# Mutating a nanobody against Pyricularia deuterolysin

The target, deuterolysin from Pyricularia, possibly one domain of it: MLFLFILGYLYTPATSAFINTGTFLQPINNYKEFSNDIHGALNKRAYIQKGSQCSSSEASEIRGALESCAVLAQHAFHAVKSDEELFEFIFKTDSTDIQDLVEQNFKKLYEECSRKEDEVYITCEDETGKCKENQGYKNVLGYARIAKEQIVICPNFFNQPESSSEITATNQDTTIMHELAHIILDLPEDFGYEWTGVHKLDSTKSIKNPDSYVIFAQCARYGSCY

The starting binder, a 126-residue nanobody: QVQLVESGGGLVQAGGSLRLSCAVSGRTSRLNAMGWFRQAPGKEREFVAGIILFSDKTYVADSAKGRFTISRDNAKNSVYLQMDSLKPEDTALYYCAASGNLYALTLYGPDEYTYWGQGTQVTVSS

Predicted starting complex, target first:
Amino acid sequence: MLFLFILGYLYTPATSAFINTGTFLQPINNYKEFSNDIHGALNKRAYIQKGSQCSSSEASEIRGALESCAVLAQHAFHAVKSDEELFEFIFKTDSTDIQDLVEQNFKKLYEECSRKEDEVYITCEDETGKCKENQGYKNVLGYARIAKEQIVICPNFFNQPESSSEITATNQDTTIMHELAHIILDLPEDFGYEWTGVHKLDSTKSIKNPDSYVIFAQCARYGSCY
Amino acid sequence: QVQLVESGGGLVQAGGSLRLSCAVSGRTSRLNAMGWFRQAPGKEREFVAGIILFSDKTYVADSAKGRFTISRDNAKNSVYLQMDSLKPEDTALYYCAASGNLYALTLYGPDEYTYWGQGTQVTVSS
Repeated sequence: MLFLFILGYLYTPATSAFINTGTFLQPINNYKEFSNDIHGALNKRAYIQKGSQCSSSEASEIRGALESCAVLAQHAFHAVKSDEELFEFIFKTDSTDIQDLVEQNFKKLYEECSRKEDEVYITCEDETGKCKENQGYKNVLGYARIAKEQIVICPNFFNQPESSSEITATNQDTTIMHELAHIILDLPEDFGYEWTGVHKLDSTKSIKNPDSYVIFAQCARYGSCY
Repeated sequence: QVQLVESGGGLVQAGGSLRLSCAVSGRTSRLNAMGWFRQAPGKEREFVAGIILFSDKTYVADSAKGRFTISRDNAKNSVYLQMDSLKPEDTALYYCAASGNLYALTLYGPDEYTYWGQGTQVTVSS
């Protein structure tokens, strides 16, 4: 619990890999430019698939969630190497090869959340009926159809906040990141959910677990998780 | 959603050279690693060479070190295996493979690769 963050560390050129050949992904005096860049890309029609069956209000909320997902992914990307204590706490290893892999994975998530790669289709139409499946009182917020490269947003998604500083909260942005991880990172299984499920995993399972990425990103954005 | 097509195989005399190509299509931005494997009749598929796409680190099996080189061309979405000083024991069906993950952090295991080509035959005559 020795998170002495100096703002300069959060704004190091560790994100320079994102600015290759004219992209403008930079830390803070560039963080505003990065945020503006996210807004510009998403405003250029952060894209909900045509025929998606999402109302205009629903599409607007999903775009906001995508913007917040991109911010989560950016903080996570930077933190992989700048906060090695957090990395080891979540991913259970200090391996630089695994750091390189996870850093790349957050770059992939950032690019999809900011719609630079725009390859996953988002729909509100629940063809499979999985939104209604219930293990007790809980309804599914969304799910990934990996073979179709599609995310289905369920009605209860719109009852959740867009984002929250509660590290363990389930939000619209964390739900989006979780489902994107299944598709973009080729993670077909969930080995653990939420804080408790994530904490139990060894390094082999952590790097294959969508919620391990989500919890790490929440911790990176909102500060120490312990 | 990734497709791999090998080419460049054929018949070559011992001591000769061949260059195998693997054309990659689909969602190539998601790939983390590519590799070449080979399978001789009656044997298990074995690792030949691999490349980590986000760092360009390469790995070559001991049996091929100093003779084979893996490389890539992002503009053509292609990965290559340059094979020099070929020996009759290099005769095999050569497969291109790709992975959207890299979670074992080894390039040797065929189980780490999600996508596979159909293979191209390399035959090295004495």

Both are numbered sequentially, without an antibody numbering scheme. The site combines a helical stretch of the target, from Asp97 to Lys108, with nearby segments carrying Phe24, Glu119, Asp186 and Lys208. The nanobody meets it with all three binding loops, CDR1 to CDR3.

Nothing here is measured: the structures are predicted, and each effect on binding is judged from a model's scoring of the interface. Each round is compared with the parent sequence, the best design up to that point.

## p.Gly100Thr

What happens when CDR3's Gly100 becomes threonine?

The design ranks far higher and becomes the parent sequence. Position 100 keeps its backbone hydrogen bond to target Lys108 and adds one to target Asp186, a carboxylate well suited to threonine's hydroxyl. The nanobody also resettles, bringing its Ser29 against target Glu117 and Glu119, so the gain may extend beyond one bond.

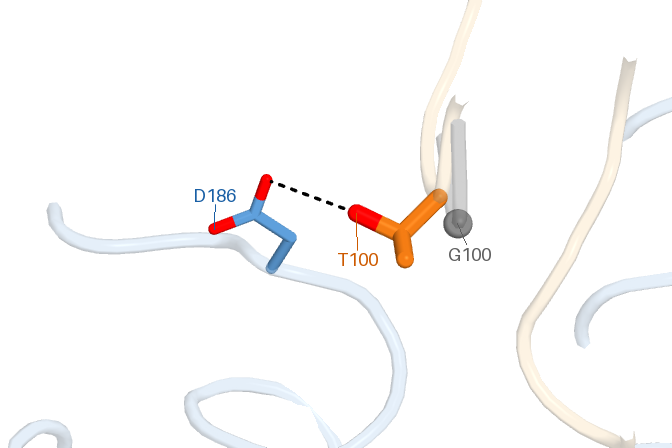
Binder p.Gly100Thr beside target Asp186, with the old binder laid onto the new pose; in close-ups, old side chains are gray, new ones orange and target residues blue. Here and below, any dashes link polar atoms that lie close in one sampled model; a bond that most other predictions lack is treated as absent in the text.

## p.Leu31Trp and p.Phe54Asn

How does the design fare with tryptophan at CDR1's position 31 and asparagine at CDR2's position 54?

It ranks far lower, and the model cannot place it reliably. Leu31 only grazes the target, whereas Phe54 rests against target Asp100, Leu101 and Gln104. Losing that ring or adding tryptophan's bulk could be responsible.

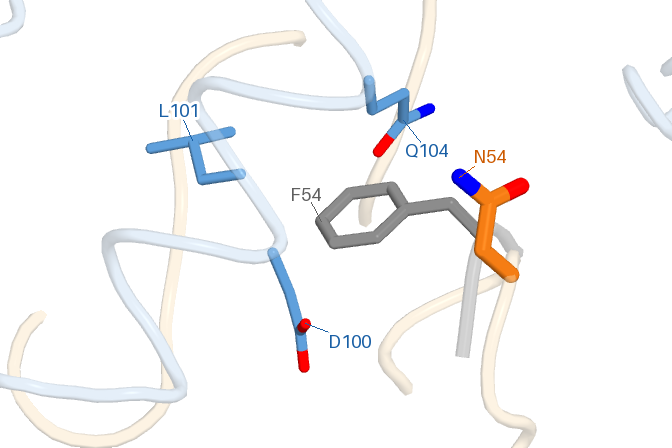
Binder p.Phe54Asn with target Asp100, Leu101 and Gln104.

## p.Tyr103Phe

What follows from removing the hydroxyl of CDR3's Tyr103?

The variant is far inferior by the score. Tyrosine nestles among target Leu101, Leu187, Ile207 and Lys208, hydrogen bonding to Asn105 and the Leu185 backbone. Phenylalanine loses both bonds and the Ile207 contact, and in the altered pose binder Ser29 leaves target Glu117. The hydroxyl appears to anchor the ring.

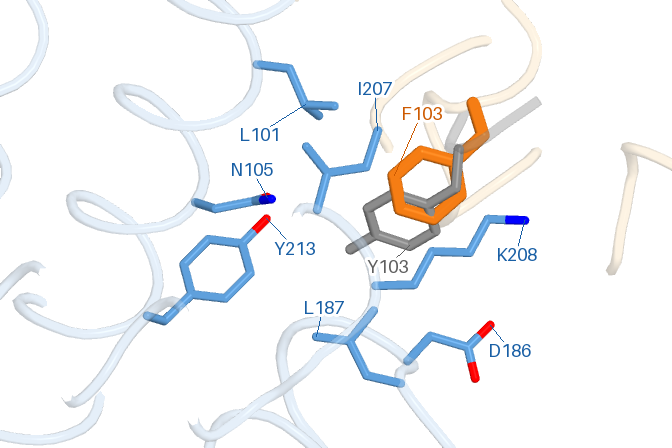
Binder p.Tyr103Phe amid target residues including Leu101, Asn105, Leu187 and Ile207.

## p.Lys57Phe and p.Leu105Phe

What do phenylalanines at CDR2's position 57 and CDR3's position 105 do?

They rank far lower, with no dependable binding arrangement. In the parent sequence, Lys57 forms a salt bridge with target Asp97, and Leu105 lies against target Ile98. Phenylalanine cannot supply that charge and may crowd Ile98, but the two effects cannot be separated.

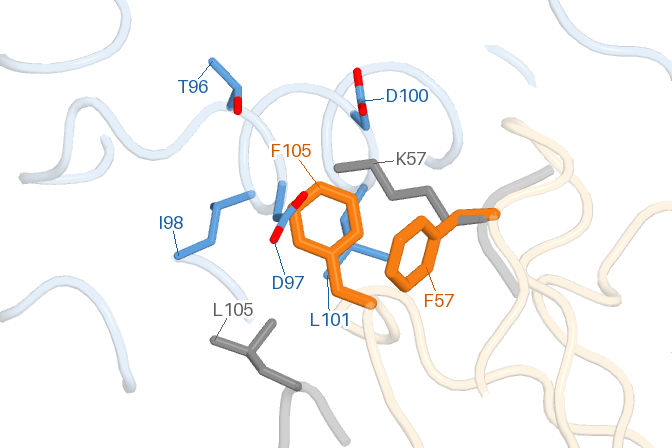
Binder p.Leu105Phe and p.Lys57Phe, laid onto the earlier pose, near target Asp97 and Ile98.

## p.Lys57Arg and p.Thr114Val

How does arginine at 57 perform alongside valine at CDR3's position 114?

By the score, the pair is far inferior. Arg57 bridges to target Asp100 as well as Asp97, while position 114 has no lasting target contact either way. However, the nanobody moves, separating its Ser29 from target Glu117 and breaking its Tyr103 bond to target Asn105. Those losses may outweigh the extra salt bridge.

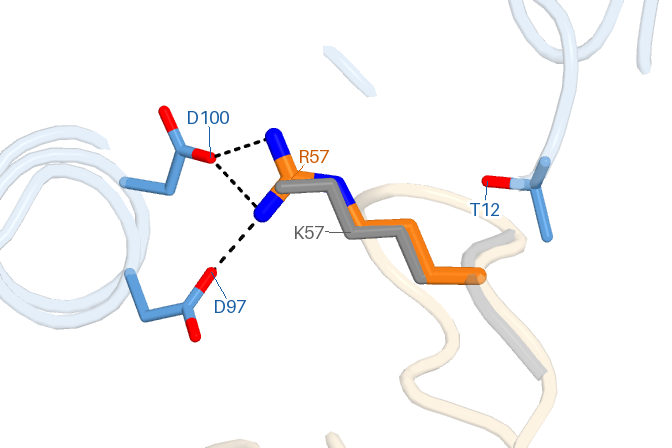
Binder p.Lys57Arg near target Asp97 and Asp100, with the old binder laid onto the new pose.

## p.Asn32Glu and p.Tyr103Ile

Where does glutamate at CDR1's position 32, with isoleucine at 103, leave the design?

It ranks far lower, and its placement is uncertain. Asn32 hydrogen bonds to target Lys108, which glutamate could in principle attract. Isoleucine lacks both the ring and hydroxyl of Tyr103, a plausible cause that leaves glutamate's own effect unknown.

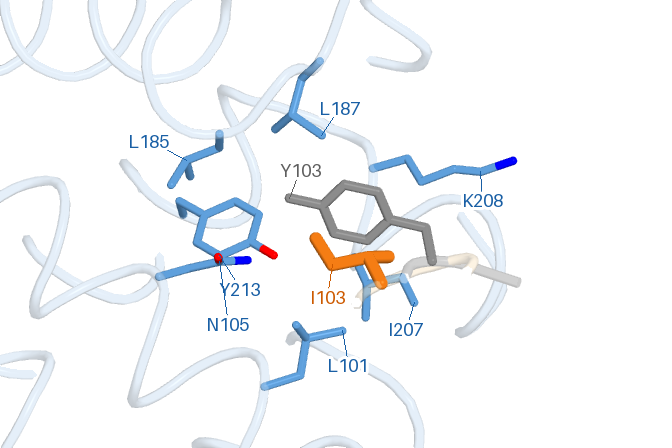
Binder p.Tyr103Ile, laid onto the earlier pose, near target Leu101, Asn105 and Leu185.

## p.Leu31Asp and p.Phe54Trp

What comes of aspartate at 31 and tryptophan at 54?

A far lower ranking results, without a trustworthy model of the complex. Aspartate puts a charge where leucine brushes target Phe24, Leu25 and Gln104, and tryptophan may be too broad for Phe54's seat on the target helix. Either could matter.

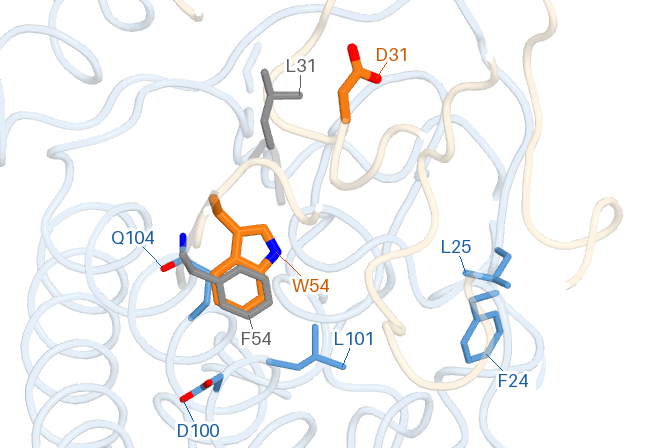
Binder p.Phe54Trp and p.Leu31Asp with target Phe24, Leu25, Asp100, Leu101 and Gln104.

## p.Leu53Gly

What if CDR2's Leu53 becomes glycine?

This single mutation is far inferior by the score, and the model finds no convincing fit. Leucine presses against target Phe24. Glycine removes that hydrophobic side chain and may also loosen the loop.

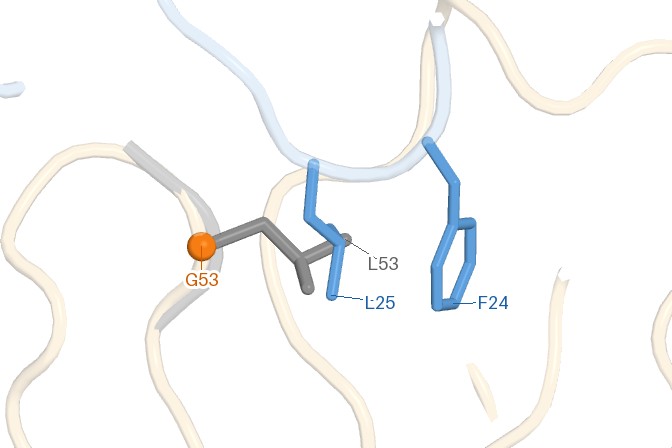
Binder p.Leu53Gly near target Phe24 and Leu25.

## p.Leu102His and p.Tyr103Phe

How do histidine at 102 and phenylalanine at 103 behave together in CDR3?

They rank far below the parent sequence, with no reliable pose. Leu102 only skims target Leu101. Since p.Tyr103Phe is already costly alone, this round says little about histidine.

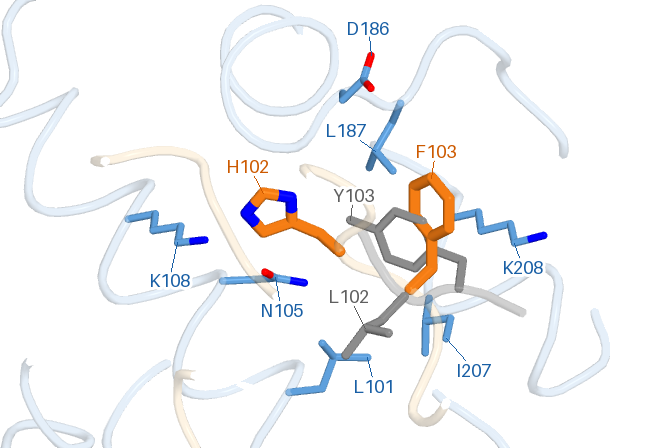
Binder p.Tyr103Phe and p.Leu102His near target Leu101, Asn105 and Leu187.

## p.Phe54Leu

What is the effect of leucine at 54?

The design ranks far lower and cannot be positioned with confidence. Leucine is still hydrophobic, so the surface formed by target Asp100, Leu101 and Gln104 seems to need more than that, probably a flat aromatic face.

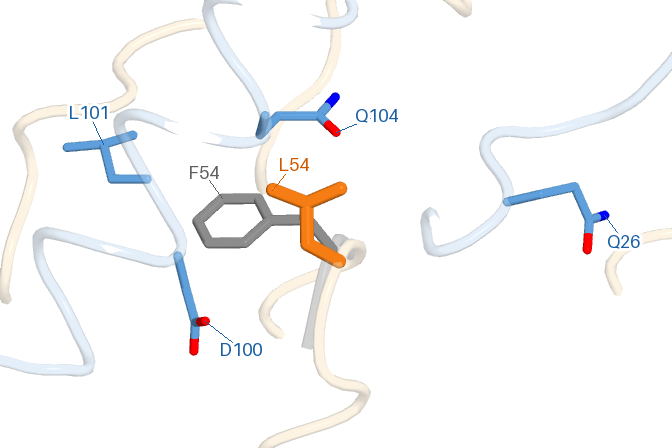
Binder p.Phe54Leu, laid onto the earlier pose, near target Asp100, Leu101 and Gln104.

## p.Leu53Asp and p.Tyr103Asp

How are aspartates at 53 and 103 received?

The score puts them far lower, and the complex is poorly defined. Each replaces a larger side chain that touches hydrophobic target residues: Phe24 for Leu53, and Leu101, Leu187 and Ile207 for Tyr103. Burying a charge at either spot is probably costly.

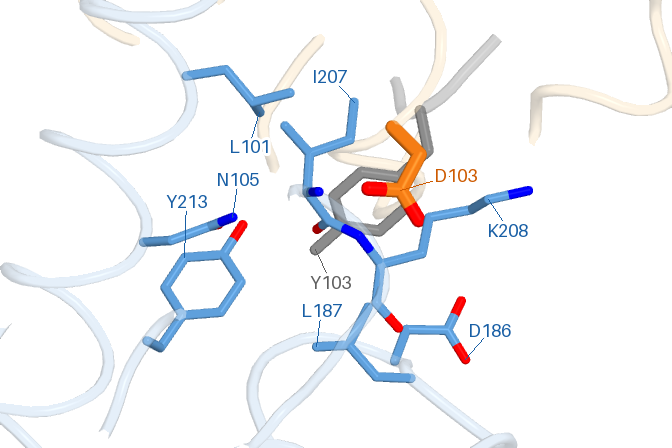
Binder p.Tyr103Asp, laid onto the earlier pose, near target Leu101, Leu187 and Ile207.

## p.Phe54Tyr and p.Ala104Gly

What does tyrosine at 54 bring, together with glycine at CDR3's position 104?

The pair ranks higher, and both mutations enter the parent sequence. Tyr54 keeps the ring against target Asp100, Leu101 and Gln104, while position 104 of the binder has no persistent contact before or after. The pose adjusts, and binder Asn74 leaves target Phe24. These contacts do not explain the gain, and neither mutation can take sole credit.

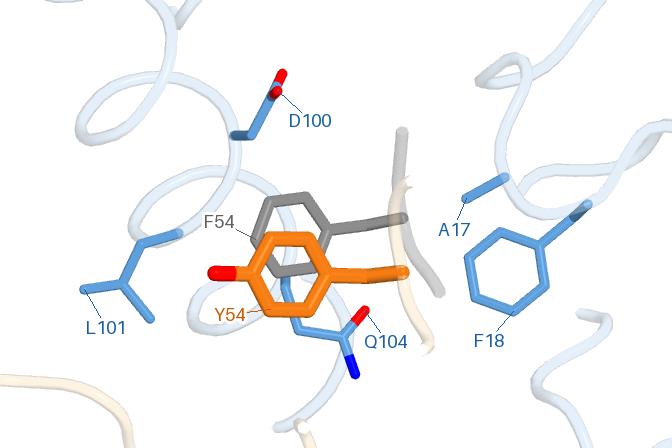
Binder p.Phe54Tyr with target residues including Asp100, Leu101 and Gln104.

## p.Thr28Gln and p.Leu105Gly

How does glutamine at CDR1's position 28 combine with glycine at 105?

The combination is inferior by the score. As the nanobody repositions, Gln28 reaches target Phe24, where threonine makes no stable contact, but Gly105 gives up leucine's hold on target Ile98. The lost hydrophobic contact may be worth more than the new one.

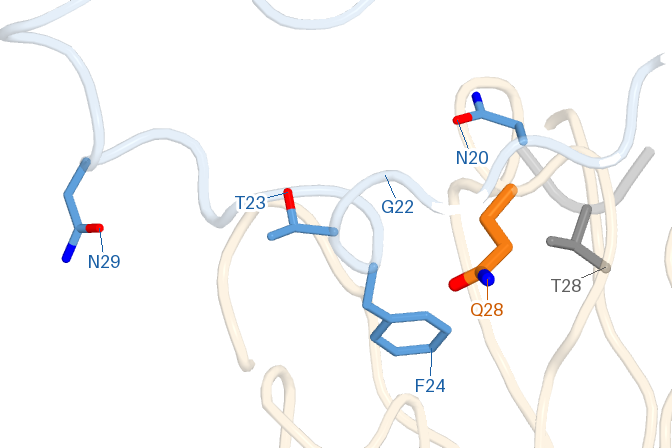
Binder p.Thr28Gln near target Gly22, Thr23 and Phe24.

## p.Asn32Asp and p.Asp111Glu

What changes with aspartate at 32 and glutamate at CDR3's position 111?

This design is superior by the score and takes over as the parent sequence. In a shifted pose, Asp32 turns asparagine's hydrogen bond to target Lys108 into a salt bridge and adds a hydrogen bond to target Gln104. Binder position 111 forms no regular contact either way. Charge pairing is the likelier explanation, though it is not tested alone.

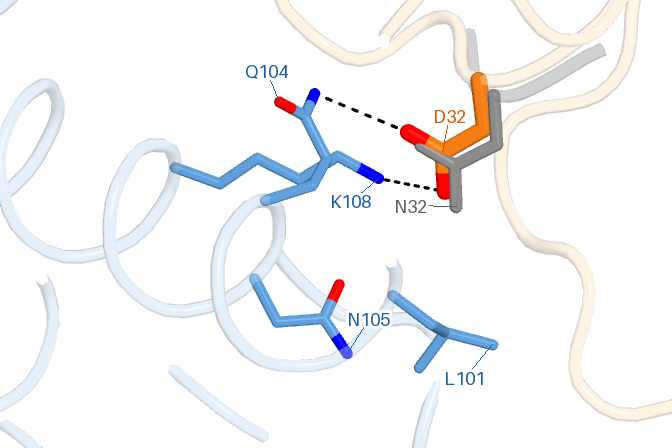
Binder p.Asn32Asp with target Leu101, Gln104, Asn105 and Lys108.

## p.Ser29Arg and p.Asp32His

What happens with arginine at 29 and histidine at 32, both in CDR1?

The variant ranks far lower. Arg29 exchanges serine's hydrogen bonds to target Glu117 and Glu119 for salt bridges with target Glu111, Glu112 and Glu119. His32 keeps only a hydrogen bond to target Lys108. The binder moves, and although its Leu102 gains contact with target Leu101, its Arg30 and Thr100 lose their backbone bonds to target Lys108, and Thr100 releases target Asp186. The new bridges apparently cannot offset this disruption.

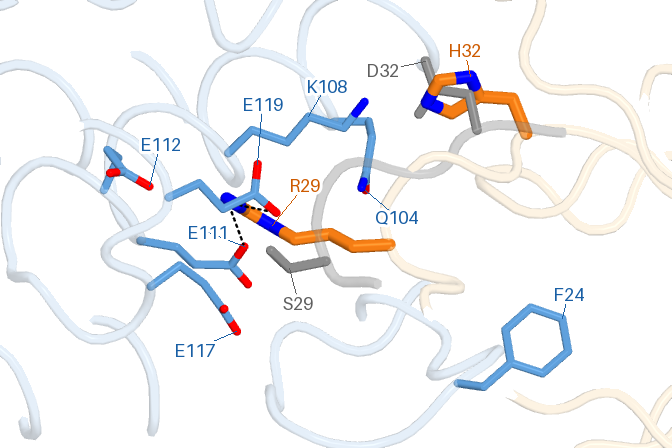
Binder p.Ser29Arg and p.Asp32His near target Lys108, Glu111, Glu112 and Glu119.

## p.Tyr54Val

How does valine fare at 54?

It is far inferior by the score, with no credible placement. Short, branched valine probably cannot span target Asp100, Leu101 and Gln104 as tyrosine does, echoing the leucine result.

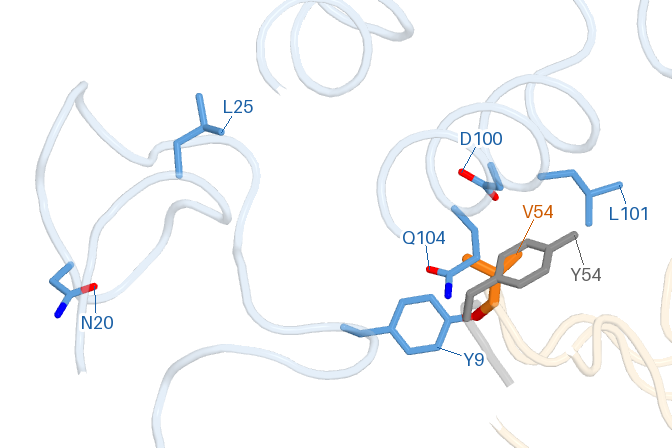
Binder p.Tyr54Val with target residues including Asp100, Leu101 and Gln104.

## What does this target want from a binder?

The best design carries p.Asn32Asp, p.Phe54Tyr, p.Gly100Thr, p.Ala104Gly and p.Asp111Glu. It ranks far above the start, with a confidently predicted interface.

Its sequence: QVQLVESGGGLVQAGGSLRLSCAVSGRTSRLDAMGWFRQAPGKEREFVAGIILYSDKTYVADSAKGRFTISRDNAKNSVYLQMDSLKPEDTALYYCAASTNLYGLTLYGPEEYTYWGQGTQVTVSS

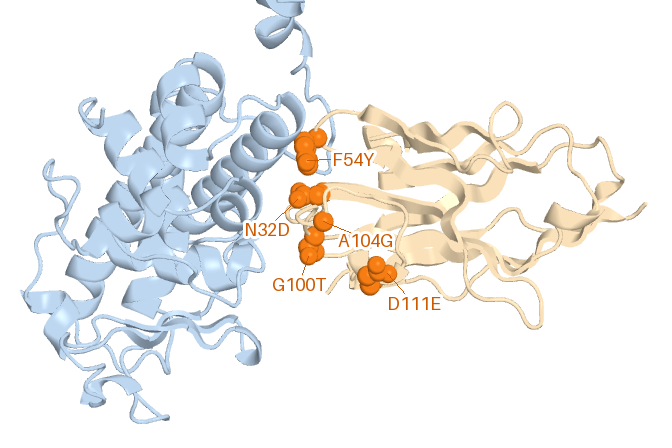
The final complex, with the target pale blue, the binder pale orange and side chains that differ from the start as orange spheres.

The predictions favor a polar network around target Lys108 and Asp186. Binder Thr100, the one gain traced to a single mutation, bonds to both, and Asp32 offers Lys108 a short, negative partner. Binder Ser29, Arg27 and Arg30 meet the acidic patch around target Glu119, while Lys57 pairs with target Asp97.

They also favor two rings on the binder: tyrosine at 103, with its hydroxyl bonding opportunities intact, and tyrosine or phenylalanine at 54. Leucines at 53 and 105 supply hydrophobic contact with target Phe24 and Ile98.

The changes to avoid, on these predictions, are removing the Tyr103 hydroxyl, putting an aliphatic side chain at 54 and stripping away Leu53. Extra salt bridges deserve caution too: both designs that add them through arginine lose established hydrogen bonds and rank far lower.